Nanobody variants against a staphylobilin-producing heme oxygenase

The target is a bacterial staphylobilin-producing heme oxygenase.

Target sequence: MYLTINRFKVRPGQEAAFEEIWQNRESKLPDMDGFVEFHLFRGATTEEATIYLSHTLWRDKAAFDGWAKSQNFRGSHKGVRDHGTIYLGPPELEIYDSVQRISAKG

Starting nanobody, numbered sequentially along the chain: EVQLVESGGGLVQPGRSLTLSCAASGFTGIMYSVGWYRQAPGKQRELVAAITFDAIYYADSVKGRFTISRDNAKNSIYLQMNSLRPEDTALYYCAAIEVKGHRVIKYWGQGTQVTVSS

In silico complex, binder last:
């Protein structure tokens, strides 16, 4: 499996605004071939930021590439959001391969 | 070889507009994120605007005045700068993040100078 993580630094006090934007968005991820699962995790809060991770799991790299190419044809279509008051910067991207997977019993 | 080439900088009066362009070439992977940064004399480089697959981001100082856009057919990234102020004077850099397998690679352009002076 192929895991992509975006690490967001959200300004202290803007957590509810950030979460509302993400929770209310219409996602095409469930329709994508090879999409496995998405989580948005809220992490530690420091004086500088509250950390959020978007955790997107794909069957393989080819599935991610297919999704990425579909995003390239959307252009700058997304509306301008008040990101300067919510984010400290663009997210940091991290990529992992699964080397062990253990699932809960049914 | 990946290259980012900025253009469109210049000397303009306060209140005027400029459009910056960045021509991207040589990517063999996915161009995941694109953005504009700027550096004024004696200051650290700061984010101006960025497009990721999930979000568009603007610095507080440019919100409502600047618009980032992307033309995937031309592999070009644009920054529309309206209502320019003297504090917008800086060297403006295009940046991109390429995903190539497990590699996440950040590239920088050479920069284009914007000077806002009355």
């Amino acid at each position: 499996m192929y895991l992509t993580i975006n690490r967001f630094k959200v300004r202290p006090g803007q957590e509810a605004a950030f979460e509302e934007i993400w929770q209310n968005r219409e996602s095409k991820l469930p329709d994508m071939d090879g999409f496995v699962e998405f989580h948005l995790f809220r992490g530690a809060t420091t004086e500088e930021a509250t950390i959020y991770l978007s955790h997107t799991l794909w069957r393989d790299k080819a599935a991610f590439d297919g999704w990425a190419k579909s995003q390239n044809f959307r252009g700058s279509h997304k509306g301008v959001r008040d990101h300067g008051t919510i984010y400290l910067g663009p997210p940091e991207l991290e990529i992992y391969d699964s080397v062990q997977r253990i699932s809960a019993k049914g | 070889e990946v290259q980012l080439v900025e253009s469109g900088g210049g000397l303009v009066q306060p209140g005027r507009s400029l459009t910056l362009s960045c021509a991207a070439s040589g990517f063999t992977g996915i161009m995941y994120s694109v953005g504009w940064y700027r550096q004024a004399p004696g200051k650290q480089r700061e984010l101006v605007a960025a497009i990721t697959f999930d979000a568009i981001y603007y610095a507080d100082s440019v919100k409502g005045r600047f618009t980032i856009s992307r033309d995937n057919a031309k592999n070009s990234i644009y920054l529309q700068m309206n209502s320019l102020r003297p504090e917008d004077t800086a060297l403006y850099y295009c940046a991109a993040i390429e995903v190539k397998g497990h590699r996440v690679i950040k590239y920088w352009g050479q920069g284009t100078q914007v000077t806002v002076s009355s």

Nothing here is measured: the structures are predicted, and each effect on binding is a computed judgment of the modelled interface.

The first variant, H102I, replaces a CDR3 histidine that lies against target Asp97 and hydrogen-bonds to it. The result is a predicted gain, and the variant becomes the baseline. Isoleucine gives up the bond but touches target Ile95, Tyr96 and Asp97, suggesting that this strand rewards nonpolar packing more than that polar contact.

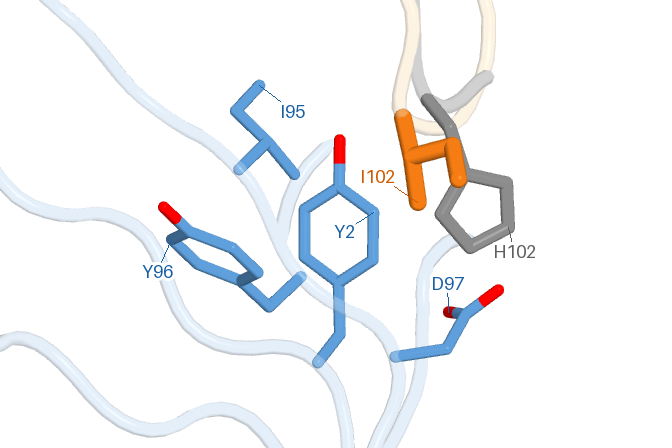
H102I beside target Ile95, Tyr96 and Asp97, with the old side chain gray, the new one orange and target residues blue. Dashes in these pictures mark polar contacts in a single prediction; a bond that most other predictions lack is treated as absent in the text.

Y32R+Y58R+G101T alters all three binding loops. Binder Tyr32 hydrogen-bonds to target Asn6 and touches Leu93, binder Tyr58 meets target Val80, and the binder's Gly101 backbone bonds to target Tyr2. The variant underperforms badly in silico and cannot be placed reliably on the target. Arginines may suit the tyrosines' nonpolar partners poorly, but no single replacement can be blamed.

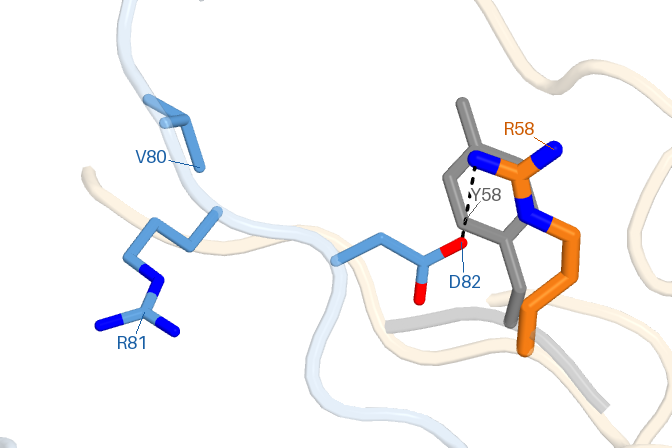
Y58R with target Val80, Arg81 and Asp82.

In I51T+Y58W+V99W, the outgoing residues, two in CDR2 and one in CDR3, rest on target His77, Val80 and Ile95, respectively. The modelled interaction gets far weaker. No dependable binding geometry emerges, so crowding by the tryptophans is only a possibility.

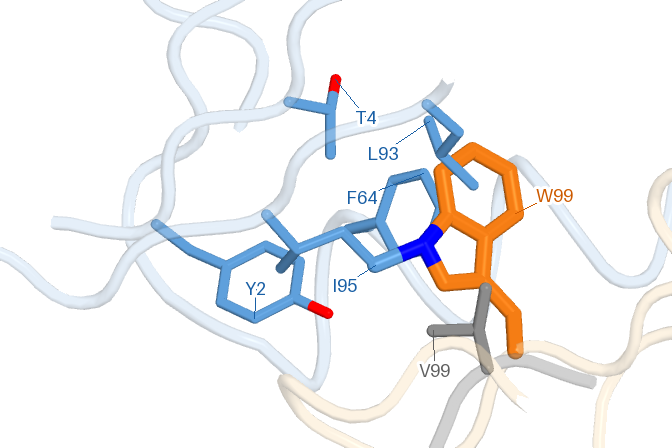
V99W near target Tyr2, Leu93 and Ile95.

V104L lengthens a CDR3 side chain that contacts target Leu93 and Ile95. Predicted binding is about the same, and the baseline stands. Leucine keeps both partners, so either aliphatic residue appears adequate.

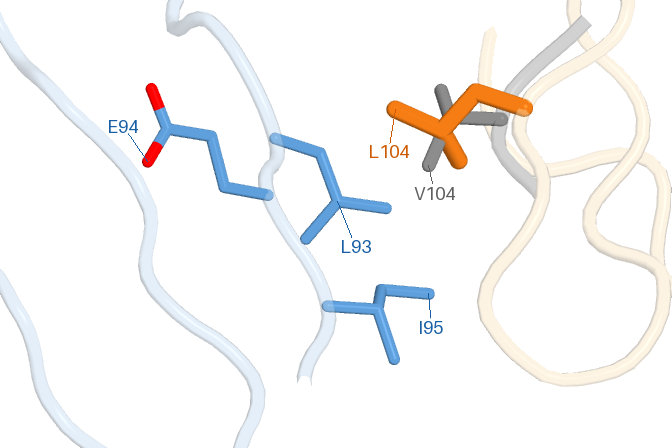
V104L alongside target Leu93, Glu94 and Ile95.

T52H+Y57M+V104Q changes that valine and two CDR2 residues: Thr52, whose backbone bonds to target His77, and Tyr57, which covers target His83, Tyr87, Pro90 and Pro91. The variant ties the baseline in silico and is set aside. Methionine and glutamine keep their predecessors' partners, glutamine adds a hydrogen bond to the target Leu93 backbone, and histidine bonds to target Asn6. Binder Tyr32 loses its own bond to that asparagine, so gains and losses may cancel.

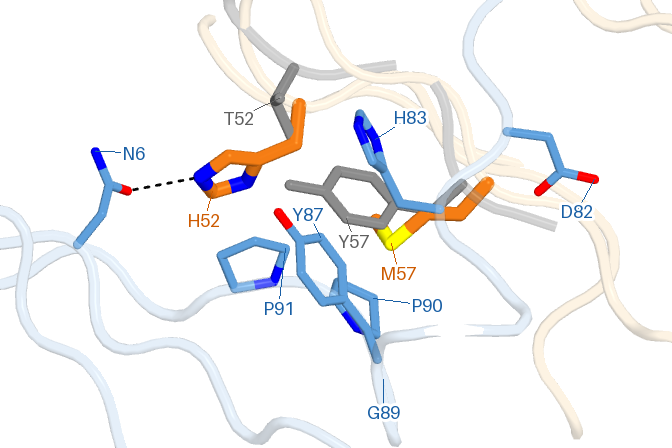
Y57M and T52H with target Asn6, His83, Tyr87, Pro90 and Pro91.

M31V shortens a CDR1 residue that only grazes target Asn72. The prediction hardly moves, leaving the baseline in place. Valine is just as peripheral, which probably explains the indifference.

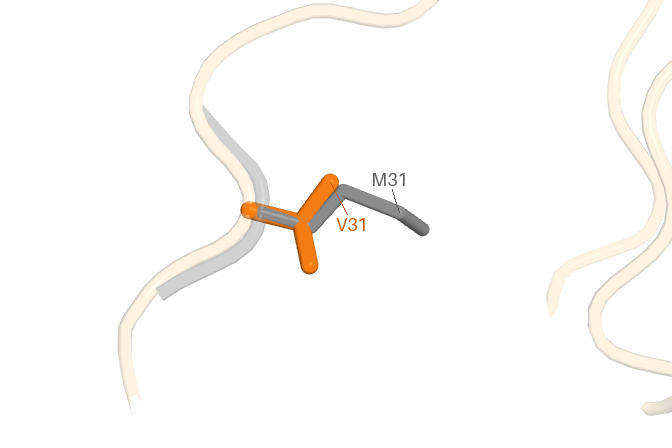
M31V, with no target residue near enough to be drawn.

M31V+G101W+V104L combines two earlier replacements with one at CDR3 Gly101, which holds target Tyr2 through a backbone hydrogen bond. This is a better predicted binder, and all three replacements enter the baseline. Tryptophan keeps the bond and spreads over target Tyr2, Lys61 and Asp97. The nanobody also shifts, bringing its Asp54 to target Asn6 and Phe8. Since the other two replacements are neutral singly, the broad indole ring is the likeliest contributor, though it is not tested alone.

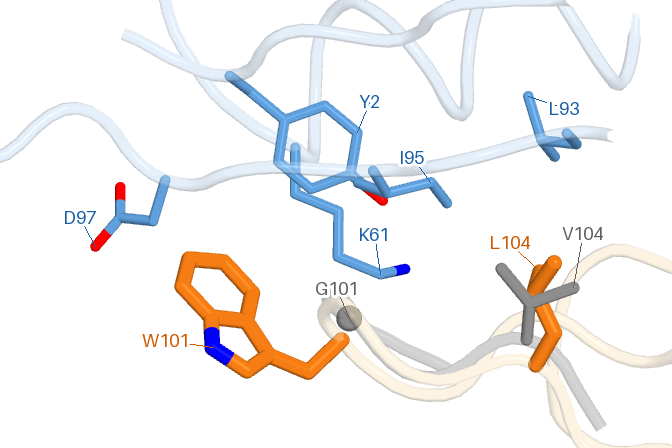
G101W and V104L with target Tyr2, Lys61, Leu93, Ile95 and Asp97.

I30V trims a CDR1 side chain lying along the target helix at Asp65, Ala68 and Lys69. There is no appreciable predicted change, and isoleucine stays. Valine loses only the lysine contact, which seems to matter little.

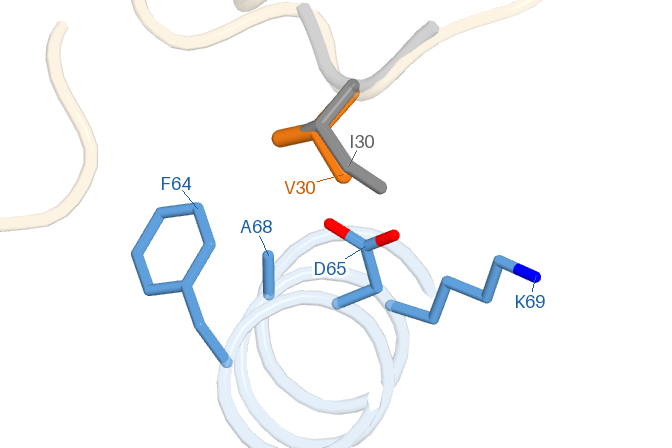
I30V beside target Asp65, Ala68 and Lys69.

T52I+A55S+I56T reworks CDR2, where the threonine brushes target Pro91, the alanine meets target Tyr87 and Pro91, and the isoleucine meets target Val80. The modelled interaction holds level, and the variant is not kept. In a shifted pose, binder Ile52 lies against target Pro90 and Pro91, while the two new polar residues make only faint contact. Packing gained at one spot may offset packing lost nearby.

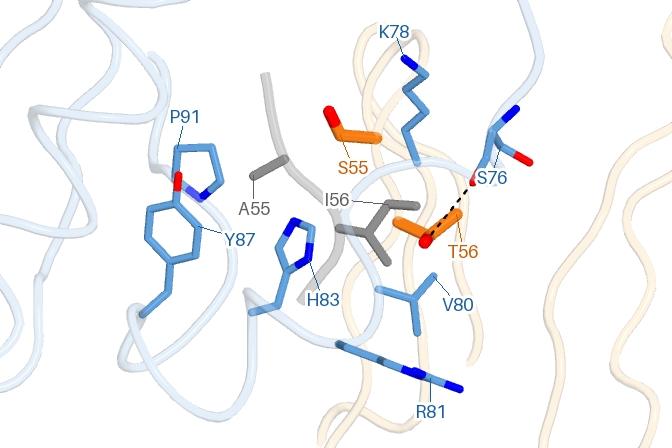
I56T and A55S near target Val80, His83, Tyr87 and Pro91.

I30Y+D54W+Y57V replaces the helix-facing isoleucine, an aspartate that bonds to target Asn6 and touches Phe8 and Trp22, and the tyrosine over target Tyr87, Gly89 and Pro90. Together they are predicted to weaken binding. Binder Tyr30 now meets target Phe64, Ala68 and Asn72, the tryptophan adds target Trp67, and the valine falls short of target Tyr87. Either added bulk or reduced loop coverage could be responsible.

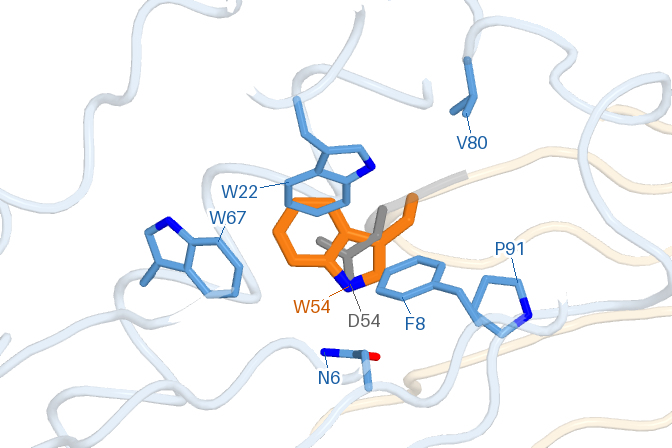
D54W among target Asn6, Phe8, Trp22 and Trp67.

A55Y puts an aromatic ring where CDR2 alanine touches target Tyr87 and Pro91. The computed outcome is a draw, so alanine remains. Tyrosine reaches target Trp22 instead, while binder Asp54 loses target Asn6, Phe8 and Trp22. The ring apparently trades one set of contacts for another.

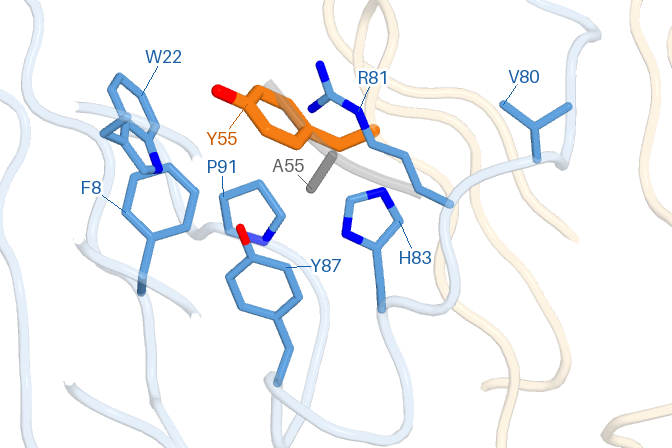
A55Y with target Trp22, Tyr87 and Pro91.

I102M exchanges the CDR3 isoleucine, which in this baseline rests on target Ile95, for an unbranched chain. A predicted loss follows. Methionine contacts target Tyr2, Tyr96 and Asp97 but leaves Ile95, and binder Trp101 loses its backbone bond to target Tyr2. The longer reach probably fails to repay those losses.

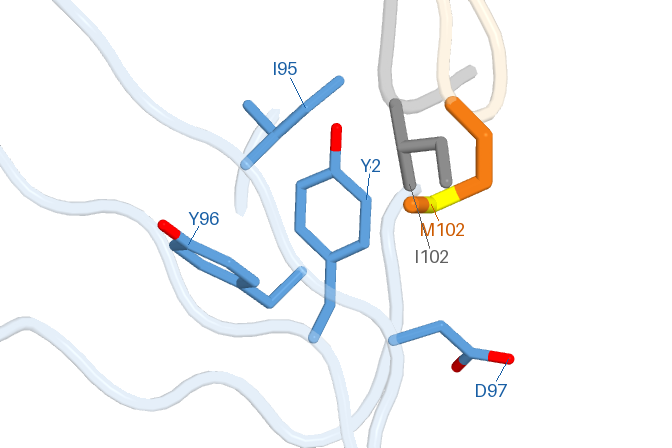
I102M beside target Tyr2, Ile95, Tyr96 and Asp97.

A50M enlarges a CDR2 residue in marginal contact with target Pro90. Predicted binding is essentially unchanged, as is the baseline. Methionine settles against the proline, but that contact seems to add little.

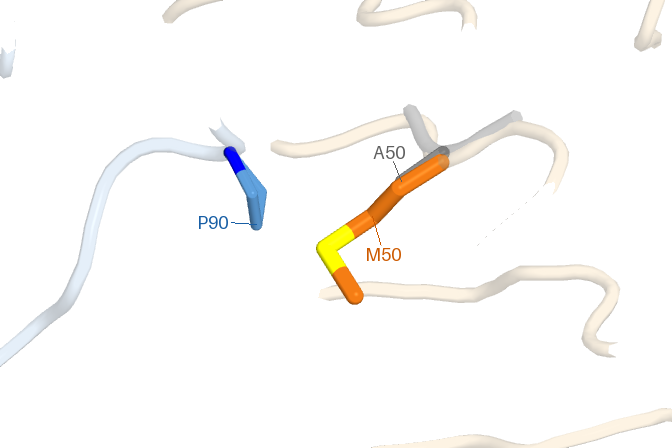
A50M next to target Pro90.

L104Y replaces the CDR3 leucine that sits against target Leu93. The variant is a far poorer predicted binder. Tyrosine scarcely engages that target residue, suggesting that a rigid ring fits badly where valine, leucine and, in combination, glutamine are accommodated.

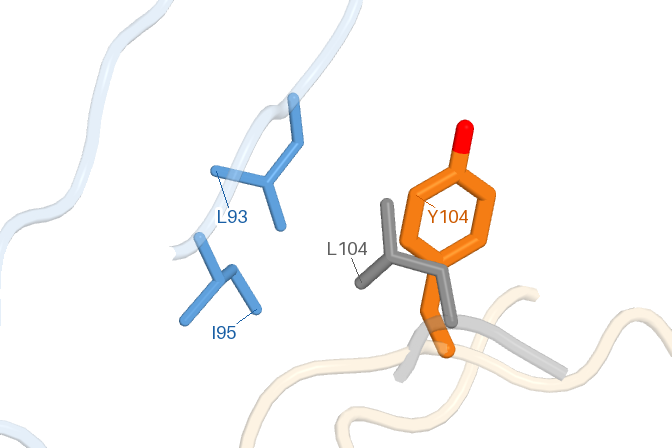
L104Y with target Leu93 and Ile95.

In Y32N+W101H+I102F, the outgoing tyrosine bonds to target Asn6 and touches Leu93, the tryptophan covers target Tyr2, Lys61 and Asp97, and the isoleucine meets target Ile95. The modelled interaction gets weaker. Asparagine lacks the tyrosine's hydrogen bond, and histidine retains only the backbone bond. Phenylalanine touches more of the target strands, but perhaps too little to offset the two smaller residues.

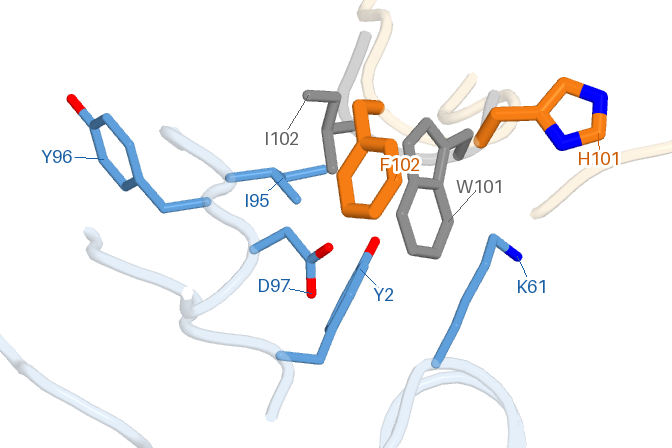
I102F and W101H with target Tyr2, Lys61, Ile95, Tyr96 and Asp97.

T52S+F53W+I102V changes the threonine skimming target Pro91, the CDR2 phenylalanine against target Phe64, Trp67 and Ala68, and the isoleucine on target Ile95. It underperforms in silico. Serine contacts the proline, tryptophan trades target Ala68 for Leu93, and valine touches target Ile95 and Tyr96. These contacts do not explain the loss.

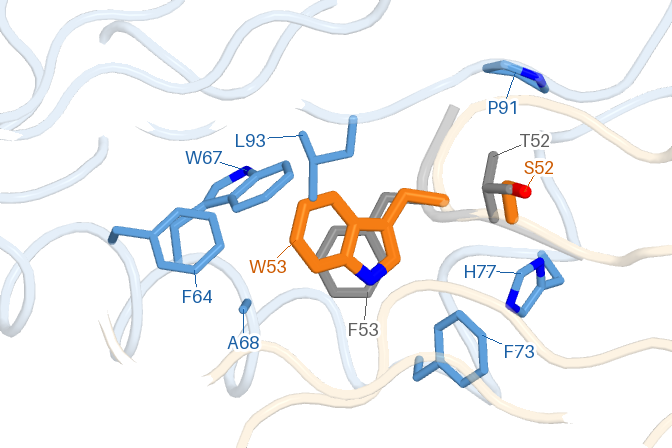
F53W and T52S among target Phe64, Trp67, Ala68, Pro91 and Leu93.

A55I places a branched side chain at the CDR2 alanine that meets target Tyr87 and Pro91. The predicted gain is large, and the variant becomes the baseline. Isoleucine keeps both partners, while binder Ile30, Ala50 and Ile51 pick up target Phe64, Pro90 and Arg74, respectively. Binder Tyr32 and Asp54 lose their hydrogen bonds to target Asn6. Isoleucine plausibly fills the space by the two target rings better than alanine, whereas serine and tyrosine both lose hold of them.

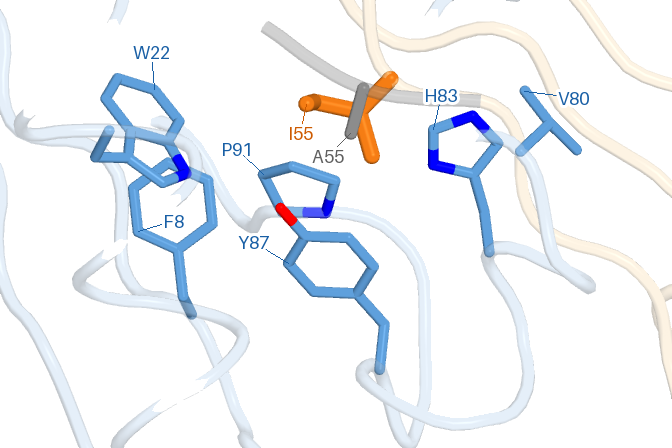
A55I near target Trp22, Tyr87 and Pro91.

The best design overall is M31V+A55I+G101W+H102I+V104L, a far better predicted binder than the start, with a confidently modelled interface.

Final sequence: EVQLVESGGGLVQPGRSLTLSCAASGFTGIVYSVGWYRQAPGKQRELVAAITFDIIYYADSVKGRFTISRDNAKNSIYLQMNSLRPEDTALYYCAAIEVKWIRLIKYWGQGTQVTVSS

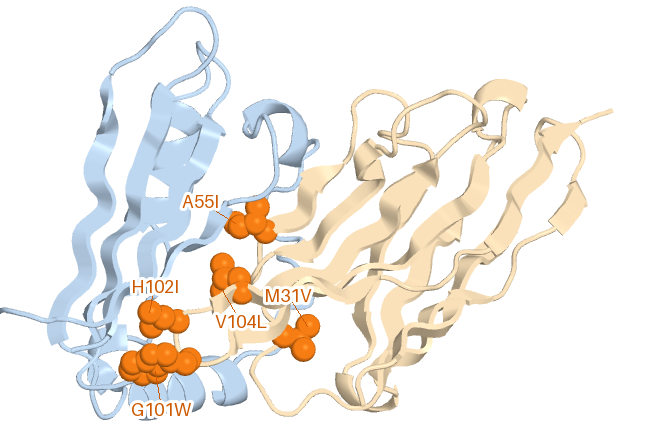
The whole final complex, with the target pale blue, the binder pale orange and side chains that differ from the start as orange spheres.

For this target, the predictions favor well-fitted nonpolar side chains in two regions. On the target loop from Tyr87 to Pro91, they favor isoleucine at binder position 55, with binder Tyr57 alongside. On the target strands bearing Tyr2, Leu93, Ile95 and Asp97, they favor a CDR3 with tryptophan at 101 and its backbone bond intact, isoleucine at 102, and valine or leucine at 104. Binder Ile30 and Phe53 cover the target helix around Phe64, and binder Asp60 forms a salt bridge with target Arg11, though its value is untested. Binder positions 31 and 50 tolerate the changes tried.

The predictions disfavor methionine at binder position 102 and especially tyrosine at 104. They also disfavor every combination tried that replaces binder Tyr32, Phe53, Tyr58 or Val99, although individual blame there is unresolved. In these models, fit appears to matter more than added bulk or extra hydrogen bonds.